Nanobody design against a phosphocholine cytidylyltransferase family protein

The target is a phosphocholine cytidylyltransferase family protein from the Bacteroidota/Chlorobiota group.

Target sequence: MTTAVILAAGTATRLRPLTNNIPKCLLKVGGKSLLQRNLESLKDNCIQRVVIVTGFLEEMIHAAVRSMNLGLEVEFITNPAYDQTNNNHSLWLARPAVSGHDIVLLDADILFDRRILSHLLASTHDDALVIRRSDSLGHEEIKCELDANDAVLHIGKHLDPRTSAGESLGIEKFSAHTSTKLFDVLSRRHVINEFYEASFQEVIDAGATIYAVDSRGLPCAEIDTPDDLQHADELAKKLT

Starting nanobody, numbered sequentially along the chain: EVQLVESGGGLVQAGGSLRLSCVASGITLDDDINAWYRQPPGNERDWVATIYQRLTFYADSVKGRFTVSRDNAKNTLYLQMNSLEPEDTATYYCWDDGGNIWGQGTLVTVSS

Predicted complex (target, then binder):
């Protein structure tokens, strides 16, 4: 049985003052919060068990999930150091609930067409992440370099945009075997202030194969700035 | 048309009270995150209070003096401001997350 992990612990400093007192994942786009959209996408894909790592304003997240009444089995795990740690630490904290399971990993700040998740889960590769292919990558994106079979060779923000095939969207699946290895890597790396993609890279370097699954031009966007939020309502009209 | 309209601002002496209202039309406030912000003259807009369901949150500078509430039947957000100080002088704005929309603001002036 696949368990989903949603990383929702962080603050949203670039969306202030709006997020001084609102978790980013609860900001509404097209009438639904990002979190609600994520949970509905998981439910529609027959994933019943969800672990949500919370921190900043977690009481609001708990109340929101209760109000959604989606019938999902939800477990909350607190990252009390959310203001001093990065998403690799939040992922590490989920280990008691998800290590050794097939998992789907979602960042909480992505607005995306639910078919992106459906395509990821339908992939015959057991270990995969979603990329958005682009010729115009910048320095801020988490980039991927791929081999001829779409296996990820390198992943990270530091990669050369010109040699990178696309950007990672923060939507991944891992088999039970790979999740065990990933959490073993995280047992050493969780104390480093870094993105979890560094742990993906170490798992790849150790011999795992993680494949890239194309977003296929379906609508998606990271919501990080007020401009992103403004444009997100238009993007939401295109979602299925 | 989606609209938030604040009212209830005015001139008040220090130590006094005011109640601000924010009436929503074209959108329902129920189950949304709503907040009050204020912009002191010549300064940036600051957060004041937030309400979501039964949860309320306040900036330290107003805690114990201000109370945010919502009447869902009237689709109206309120801010009860007690023990007003000259430093509370600002234009007060309501905000709704469902529409990502601001009201026009209502001016509160607290005289010494």
């Amino acid at each position: 049985m696949t368990t989903a992990v949603i990383l929702a612990a962080g603050t949203a400093t670039r969306l202030r003052p709006l997020t001084n007192n609102i978790p980013k994942c609860l900001l509404k786009v097209g009438g639904k919060s990002l979190l609600q959209r994520n949970l509905e996408s998981l439910k529609d894909n027959c994933i019943q068990r969800v672990v949500i790592v919370t921190g900043f304003l977690e009481e609001m997240i708990h109340a929101a999930v209760r109000s959604m009444n989606l019938g999902l089995e939800v477990e909350f795990i607190t990252n009390p150091a959310y203001d001093q740690t990065n998403n690799n630490h939040s992922l590490w904290l989920a280990r008691p609930a998800v290590s050794g399971h097939d998992i789907v990993l979602l960042d909480a700040d992505i607005l995306f067409d639910r078919r992106i998740l459906s395509h990821l889960l339908a992939s015959t590769h057991d270990d995969a992440l979603v990329i958005r292919r682009s010729d115009s990558l910048g320095h801020e994106e988490i980039k991927c370099e791929l081999d001829a079979n779409d296996a990820v060779l390198h992943i990270g923000k530091h990669l050369d945009p010109r040699t990178s095939a696309g950007e990672s969207l923060g939507i991944e699946k891992f088999s039970a075997h790979t999740s065990t290895k990933l959490f073993d890597v995280l047992s050493r790396r969780h104390v480093i202030n870094e993105f979890y993609e560094a742990s993906f890279q170490e798992v790849i370097d150790a011999g795992a194969t993680i494949y890239a699954v194309d977003s296929r031009g379906l609508p998606c966007a990271e919501i990080d700035t007020p401009d992103d939020l403004q444009h997100a309502d238009e993007l939401a009209k295109k979602l299925t | 048309e989606v609209q938030l309209v604040e009212s209830g601002g005015g001139l008040v002496q220090a130590g006094g009270s005011l109640r601000l209202s924010c009436v929503a039309s074209g959108i329902t406030l129920d189950d949304d995150i709503n907040a009050w912000y204020r912009q002191p003259p010549g300064n940036e807009r600051d957060w004041v209070a937030t309400i979501y369901q039964r949860l309320t949150f306040y900036a330290d500078s107003v805690k114990g003096r201000f109370t945010v509430s919502r009447d869902n039947a009237k689709n109206t957000l309120y801010l009860q401001m007690n023990s007003l100080e000259p430093e509370d002088t600002a234009t007060y704005y309501c905000w709704d997350d469902g529409g990502n929309i601001w009201g026009q603001g209502t001016l509160v002036t607290v005289s010494s």

Nothing here was measured: every structure and every effect on binding is a model's prediction.

Round 1. Problem: In the binder's CDR2, Phe57 rests against the target's Leu57 and Met60. What does F57I do? Solution: Computed binding is about level, and the starting design remains the parent sequence. Ile57 keeps the target's Leu57 but loses Met60, so a smaller hydrophobic side chain seems adequate here.

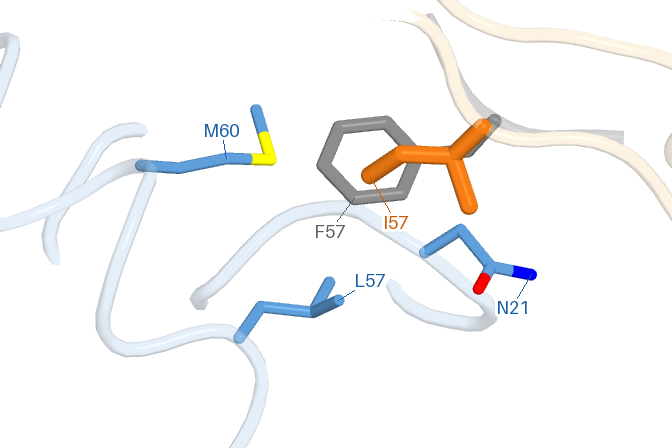
F57I beside target Asn21, Leu57 and Met60, with the old side chain gray, the new one orange and target residues blue. Only one of the repeated predictions is pictured each time, with dashes for its possible hydrogen bonds; the description keeps to bonds found in a majority of the models.

Round 2. Problem: Asp32 in CDR1 forms a salt bridge with Lys28, on a target loop. How does D32Y fare? Solution: It is strongly disfavored by the calculation, which cannot place the binder reliably. Tyrosine is bulky and neutral, and losing the charge pair is a likely cause.

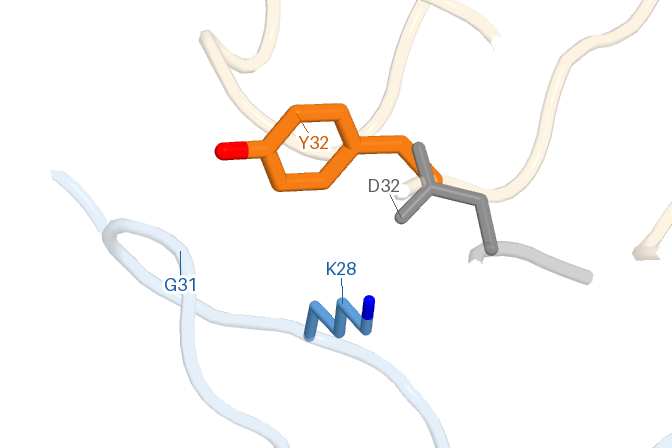
D32Y near target Lys28 and Gly31.

Round 3. Problem: The binder's Asp31 grazes the target's Lys28 and Ser67, while Tyr52 in CDR2 lies against a target helix at Met60, Ala63 and Ala64. What follows from D31G/Y52F? Solution: The modelled interface improves, and this becomes the parent sequence. Gly31 only brushes Lys28, and Phe52 keeps the same helix contacts. Shedding a hydroxyl may suit that nonpolar patch, or glycine may relax CDR1; their contributions cannot be separated.

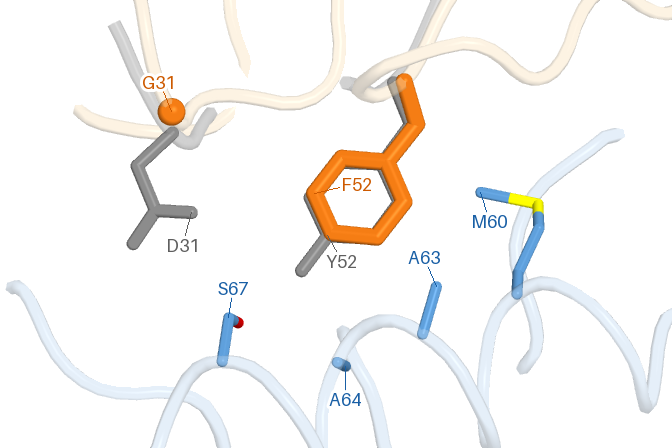
Y52F and D31G, with target Met60, Ala63, Ala64 and Ser67.

Round 4. Problem: Asp97 in CDR3 also leans on the target's Lys28 and forms a salt bridge with it. What happens with D97K? Solution: Computed binding goes down sharply, and no dependable bound arrangement emerges. Reversing the charge probably turns attraction to Lys28 into repulsion.

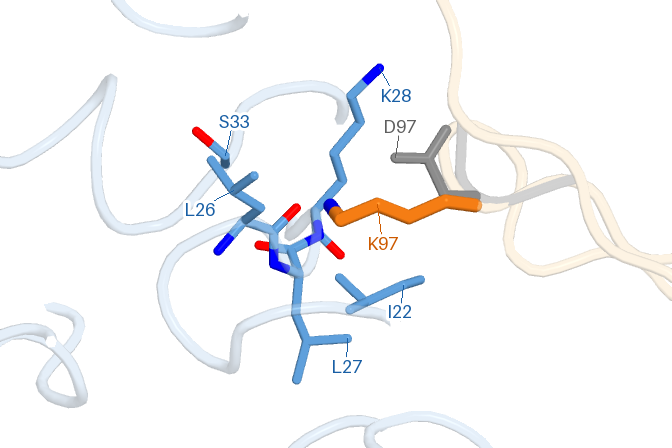
D97K laid onto the parent's pose, with target Ile22, Leu26, Leu27, Lys28 and Ser33.

Round 5. Problem: Leu55 in CDR2 touches the target's Glu59 and Met60, and Asp97 pairs with Lys28. Will L55M/D97E help or hurt? Solution: The pair is expected to hurt. Met55 additionally reaches Ala63, but Glu97 touches Lys28 without a salt bridge, and the binder's Tyr37 and Thr50 lose their hydrogen bonds to the target's Asn21. The longer side chains may shift the binder, though either could be responsible.

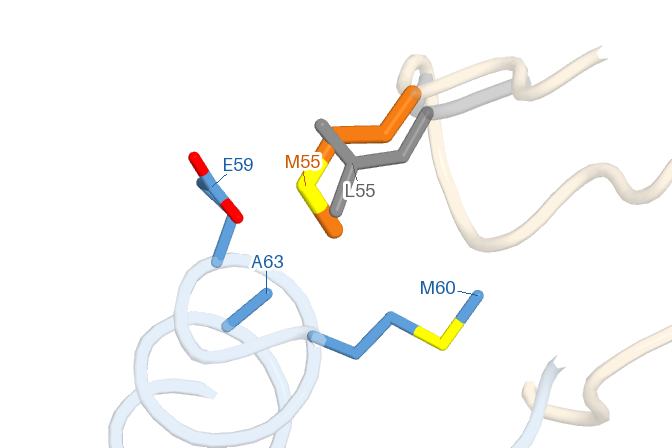
L55M beside target Glu59, Met60 and Ala63.

Round 6. Problem: The binder's Asp32 and Asp97 both pair with Lys28, while Gln53 in CDR2 touches the target's Ala63 and hydrogen-bonds to Ser67. What is the effect of D32E/Q53L/D97N? Solution: Computed binding is essentially unchanged, and the parent sequence stays. Glu32 holds its salt bridge, and Asn97 trades its own for hydrogen bonds to the backbone of the target's Leu26 and Lys28. Leu53 keeps only Ala63, and the binder's Trp95 leaves the target's Ile22. Gains and losses may cancel.

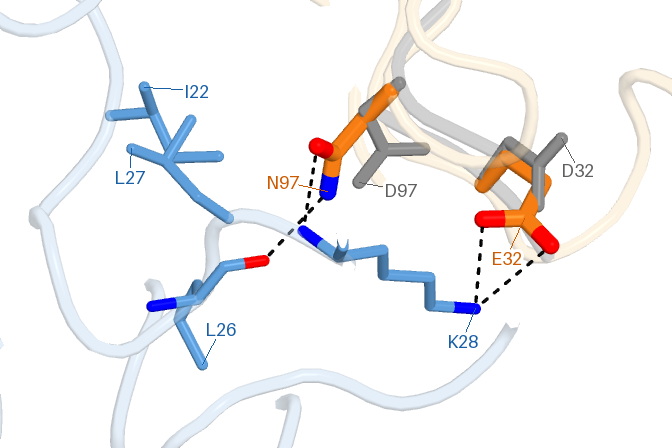
D97N and D32E, with target Ile22, Leu26, Leu27 and Lys28.

Round 7. Problem: The binder's Gly31 hardly meets the target's Lys28, whereas Asp97 forms a salt bridge with it. How does G31K/D97Y compare with the parent sequence? Solution: It is expected to be a much weaker binder. Lys31 finds no lasting partner. Tyr97 spreads over the target's Leu18, Ile22, Leu27 and Lys28 and hydrogen-bonds to the Lys28 backbone. That extra contact apparently cannot offset losing an acid and adding a positive charge near Lys28.

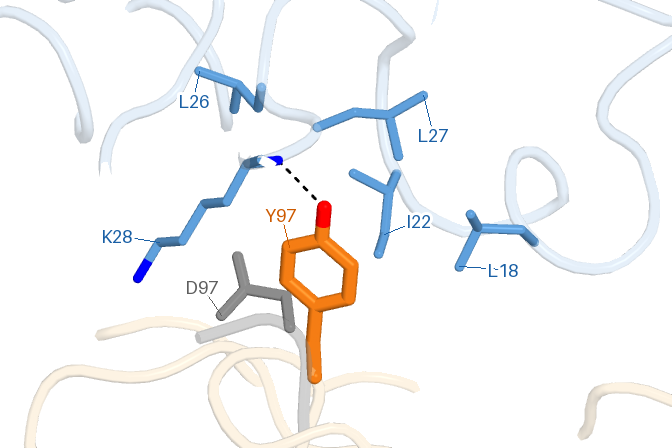
D97Y among target Leu18, Ile22, Leu26, Leu27 and Lys28.

Round 8. Problem: The binder's Asp32 pairs with Lys28, Phe52 covers the target's Met60, Ala63 and Ala64, and Leu55 meets Glu59 and Met60. What comes of D32N/F52Y/L55F? Solution: The modelled interface deteriorates severely, leaving the binder's placement uncertain. Tyr52 was tolerated in the starting design, so suspicion falls more on the lost charge at 32 or the bulk of Phe55.

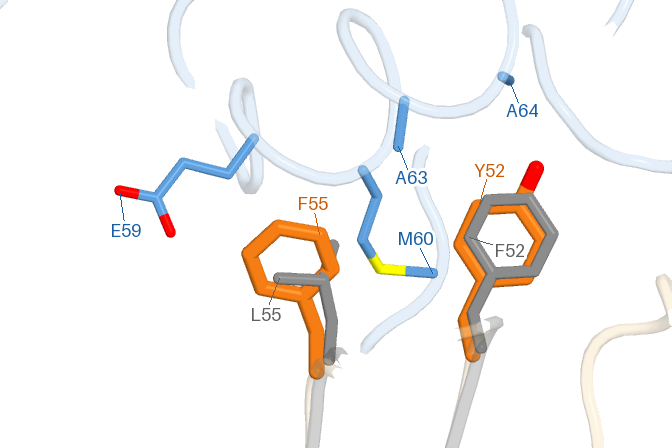
F52Y and L55F, with target Glu59, Met60, Ala63 and Ala64.

Round 9. Problem: The binder's Phe52 and Leu55 together cover the target helix around Met60. What does the calculation make of F52N/L55P? Solution: The pair is heavily disfavored and yields no trustworthy complex. Asparagine offers little to a nonpolar patch, and proline may distort CDR2; either could explain the result.

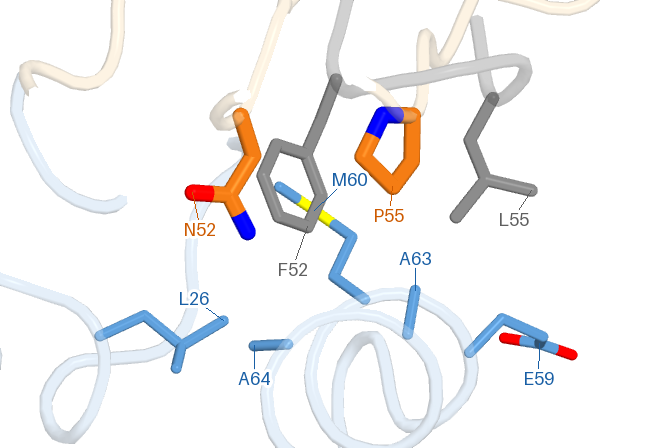
F52N and L55P, with target Leu26, Glu59, Met60, Ala63 and Ala64.

Round 10. Problem: The binder's Asp32 and Asp97 form salt bridges with the target's Lys28, which Gly98 in CDR3 just skims. Where does D32S/D97E/G98K lead? Solution: Computed binding goes down steeply, with no settled docking position. Removing an acid and adding a lysine probably makes this region less welcoming to Lys28, though no single mutation can be blamed.

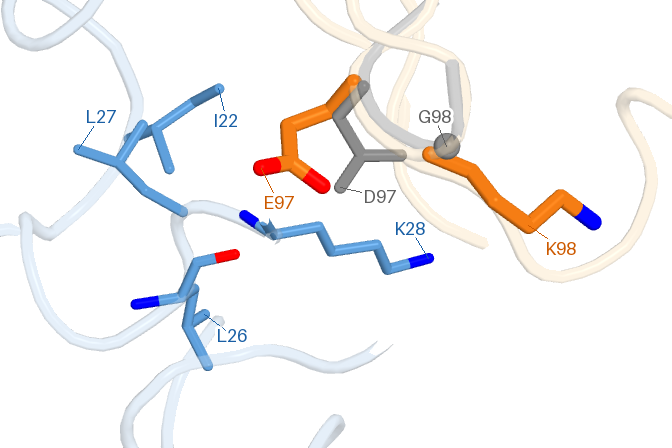
D97E and G98K laid onto the parent's pose, with target Ile22, Leu26, Leu27 and Lys28.

Round 11. Problem: The binder's Phe57 still sits against the target's Leu57 and Met60. What does F57Y do? Solution: The mutation is favored by the calculation and joins the parent sequence. Tyr57 keeps both contacts, while the binder's Tyr37 loses its hydrogen bond to Asn21. The hydroxyl has no evident partner, so the contacts do not explain the gain.

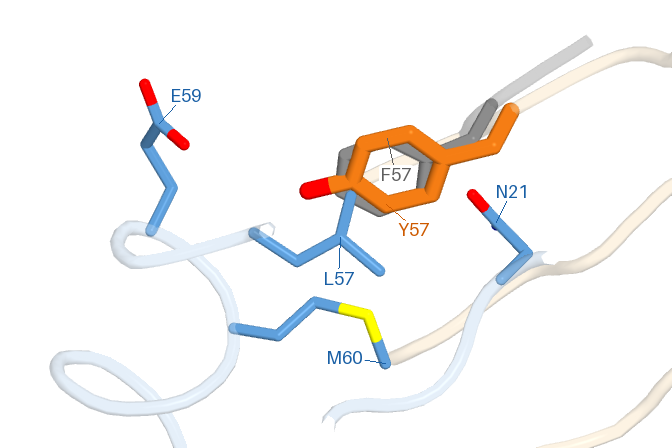
F57Y beside target Asn21, Leu57, Glu59 and Met60.

Round 12. Problem: The binder's Asp32 pairs with Lys28, and Gln53 now hydrogen-bonds to the target's Ser67 and the Ala63 backbone. How does D32E/Q53L fare? Solution: It is expected to hurt considerably. Glu32 keeps its salt bridge and Tyr37 regains its bond to Asn21, but Leu53 merely touches Ala63 and Asp97 loses its salt bridge. These polar losses may be the cause. In round 6, Asn97 may have cushioned the same mutations, although that parent sequence differed.

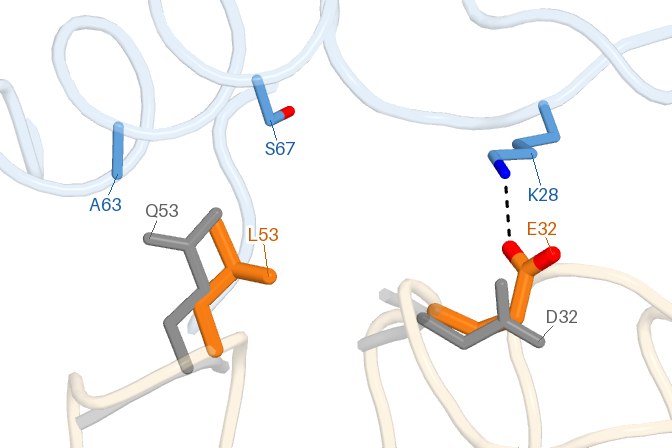
Q53L and D32E, with target Lys28, Ala63 and Ser67.

Round 13. Problem: The binder's Asp97 lies against the target's Lys28 and pairs with its charge. What is the effect of D97G? Solution: The modelled interface deteriorates markedly. Gly97 scarcely reaches Lys28, and a new hydrogen bond from the binder's Tyr37 to the target's Leu18 backbone does not compensate. Position 97 seems to need a side chain that engages the Lys28 loop.

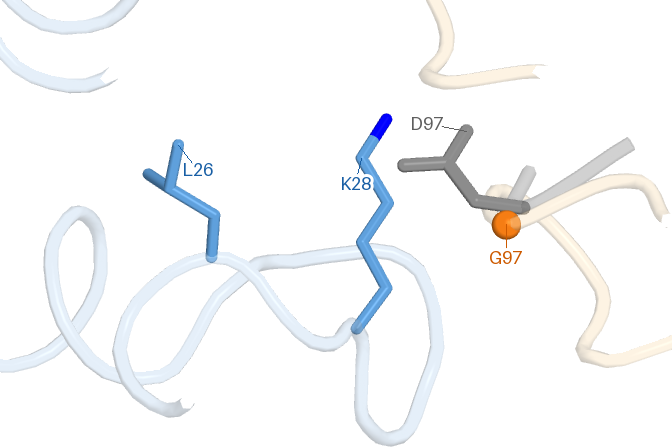
D97G near target Leu26 and Lys28.

Round 14. Problem: The binder's Phe52 covers Met60, Ala63 and Ala64, Trp95 in CDR3 contacts the target's Leu18 and Ile22, and Gly98 brushes the target's Lys28 and Gly31. What about F52Y/W95M/G98A? Solution: This is expected to be a far weaker binder, and its position cannot be established. Losing the broad tryptophan ring is a plausible cause, but the other mutations may contribute.

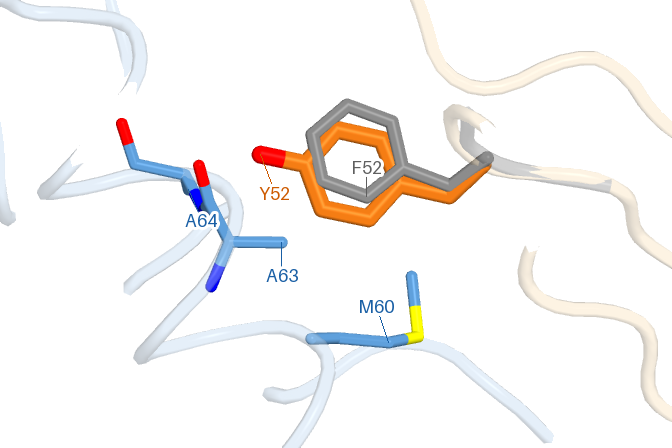
F52Y laid onto the parent's pose, with target Met60, Ala63 and Ala64.

Round 15. Problem: Thr50 in CDR2 rests against the target's Asn21. Does T50V matter? Solution: Computed binding goes down. Val50 still touches Asn21, and the binder's Asp46 gains a hydrogen bond to the target's Asn20. Valine has threonine's shape without its hydroxyl, which suggests that a polar group suits Asn21 better.

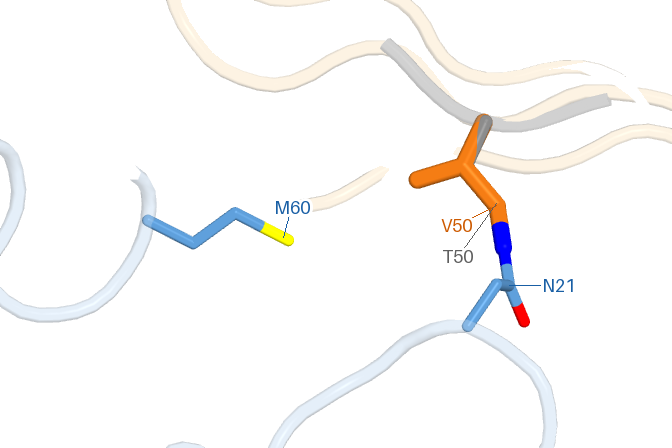
T50V beside target Asn21 and Met60.

Round 16. Problem: With Thr50 against the target's Asn21 in the parent sequence, what does T50P do? Solution: It is strongly disfavored by the calculation. Pro50 touches Asn21 and Met60, and the binder's Tyr37 and Asp46 gain bonds to Leu18 and Asn20, respectively. However, the binder's Ile33 leaves Met60 and Asp97 loses its salt bridge. Proline also lacks the hydroxyl and may bend the strand, unsettling its neighbors.

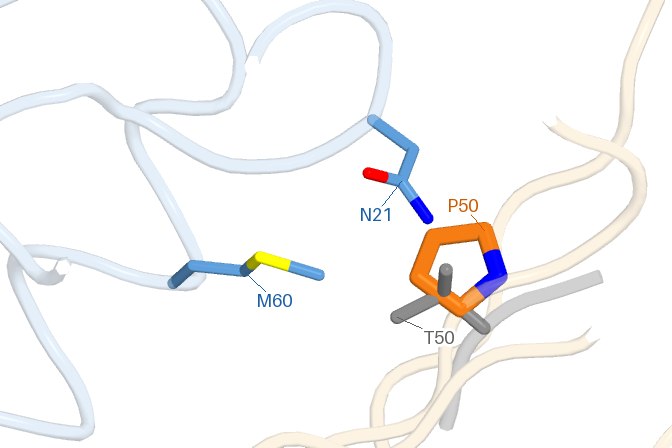
T50P beside target Asn21 and Met60.

Round 17. Problem: The binder's Asp32 and Asp97 pair with Lys28, while Asn34 in CDR1 has no consistent target contact. What follows from D32E/N34V/D97N? Solution: The modelled interface improves, and all three mutations are kept. Glu32 holds the salt bridge, while Asn97 touches the target's Ile22 and Lys28 and hydrogen-bonds to the backbone of Leu26 and Lys28. The binder's Tyr37 regains its bond to Asn21, and Trp95 leaves Ile22. Val34 stays clear of the target, so any effect is probably indirect. Backbone bonding may replace the lost charge pair, but no mutation earns the credit alone.

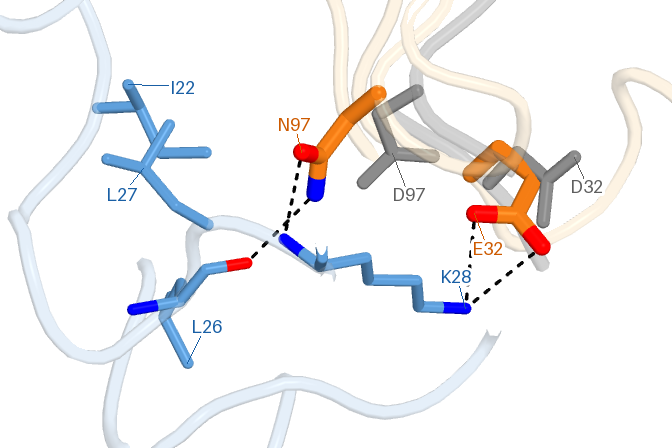
D97N and D32E, with target Ile22, Leu26, Leu27 and Lys28.

The best design overall comes from round 17 and carries D31G/D32E/N34V/Y52F/F57Y/D97N. It is expected to be a much stronger binder than the starting nanobody, and its interface is modelled with confidence.

Final sequence: EVQLVESGGGLVQAGGSLRLSCVASGITLDGEIVAWYRQPPGNERDWVATIFQRLTYYADSVKGRFTVSRDNAKNTLYLQMNSLEPEDTATYYCWDNGGNIWGQGTLVTVSS

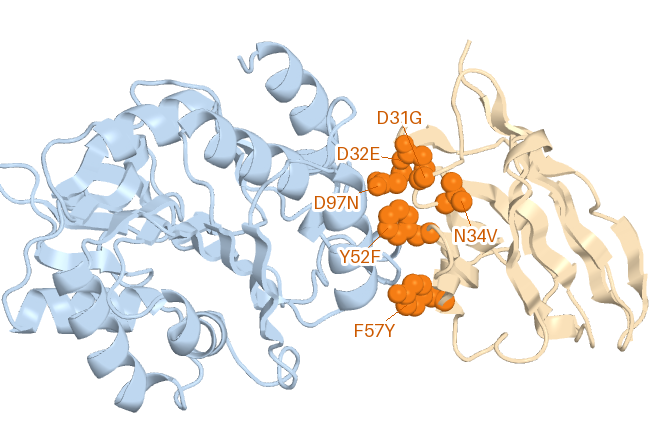
The final complex, with the target pale blue, the binder pale orange and side chains that differ from the start as orange spheres.

Around the target's Lys28, the predictions favor an acid at binder position 32 and a compact polar residue at 97: aspartate for a salt bridge, or asparagine, seen only alongside Glu32, for backbone hydrogen bonds. Along the helix from Glu59 to Ser67, they favor nonpolar cover from Phe52 and Leu55 and a hydrogen bond from Gln53. Tyrosine is preferred at 57, against the target's Leu57 and Met60, and the hydroxyl-bearing Thr50 beside Asn21.

The binder's Ile33, Tyr37, Trp47 and Trp102 also carry the interface, chiefly over the target's Pro17 to Leu26, but were never varied. Trp95, on the target's Leu18, changed only in combination. The predictions advise against added lysines near Lys28, a neutral residue at 32, glycine at 97, and proline in CDR2. They also show that touching more of the target, as Tyr97 and Pro50 do, does not by itself raise computed binding.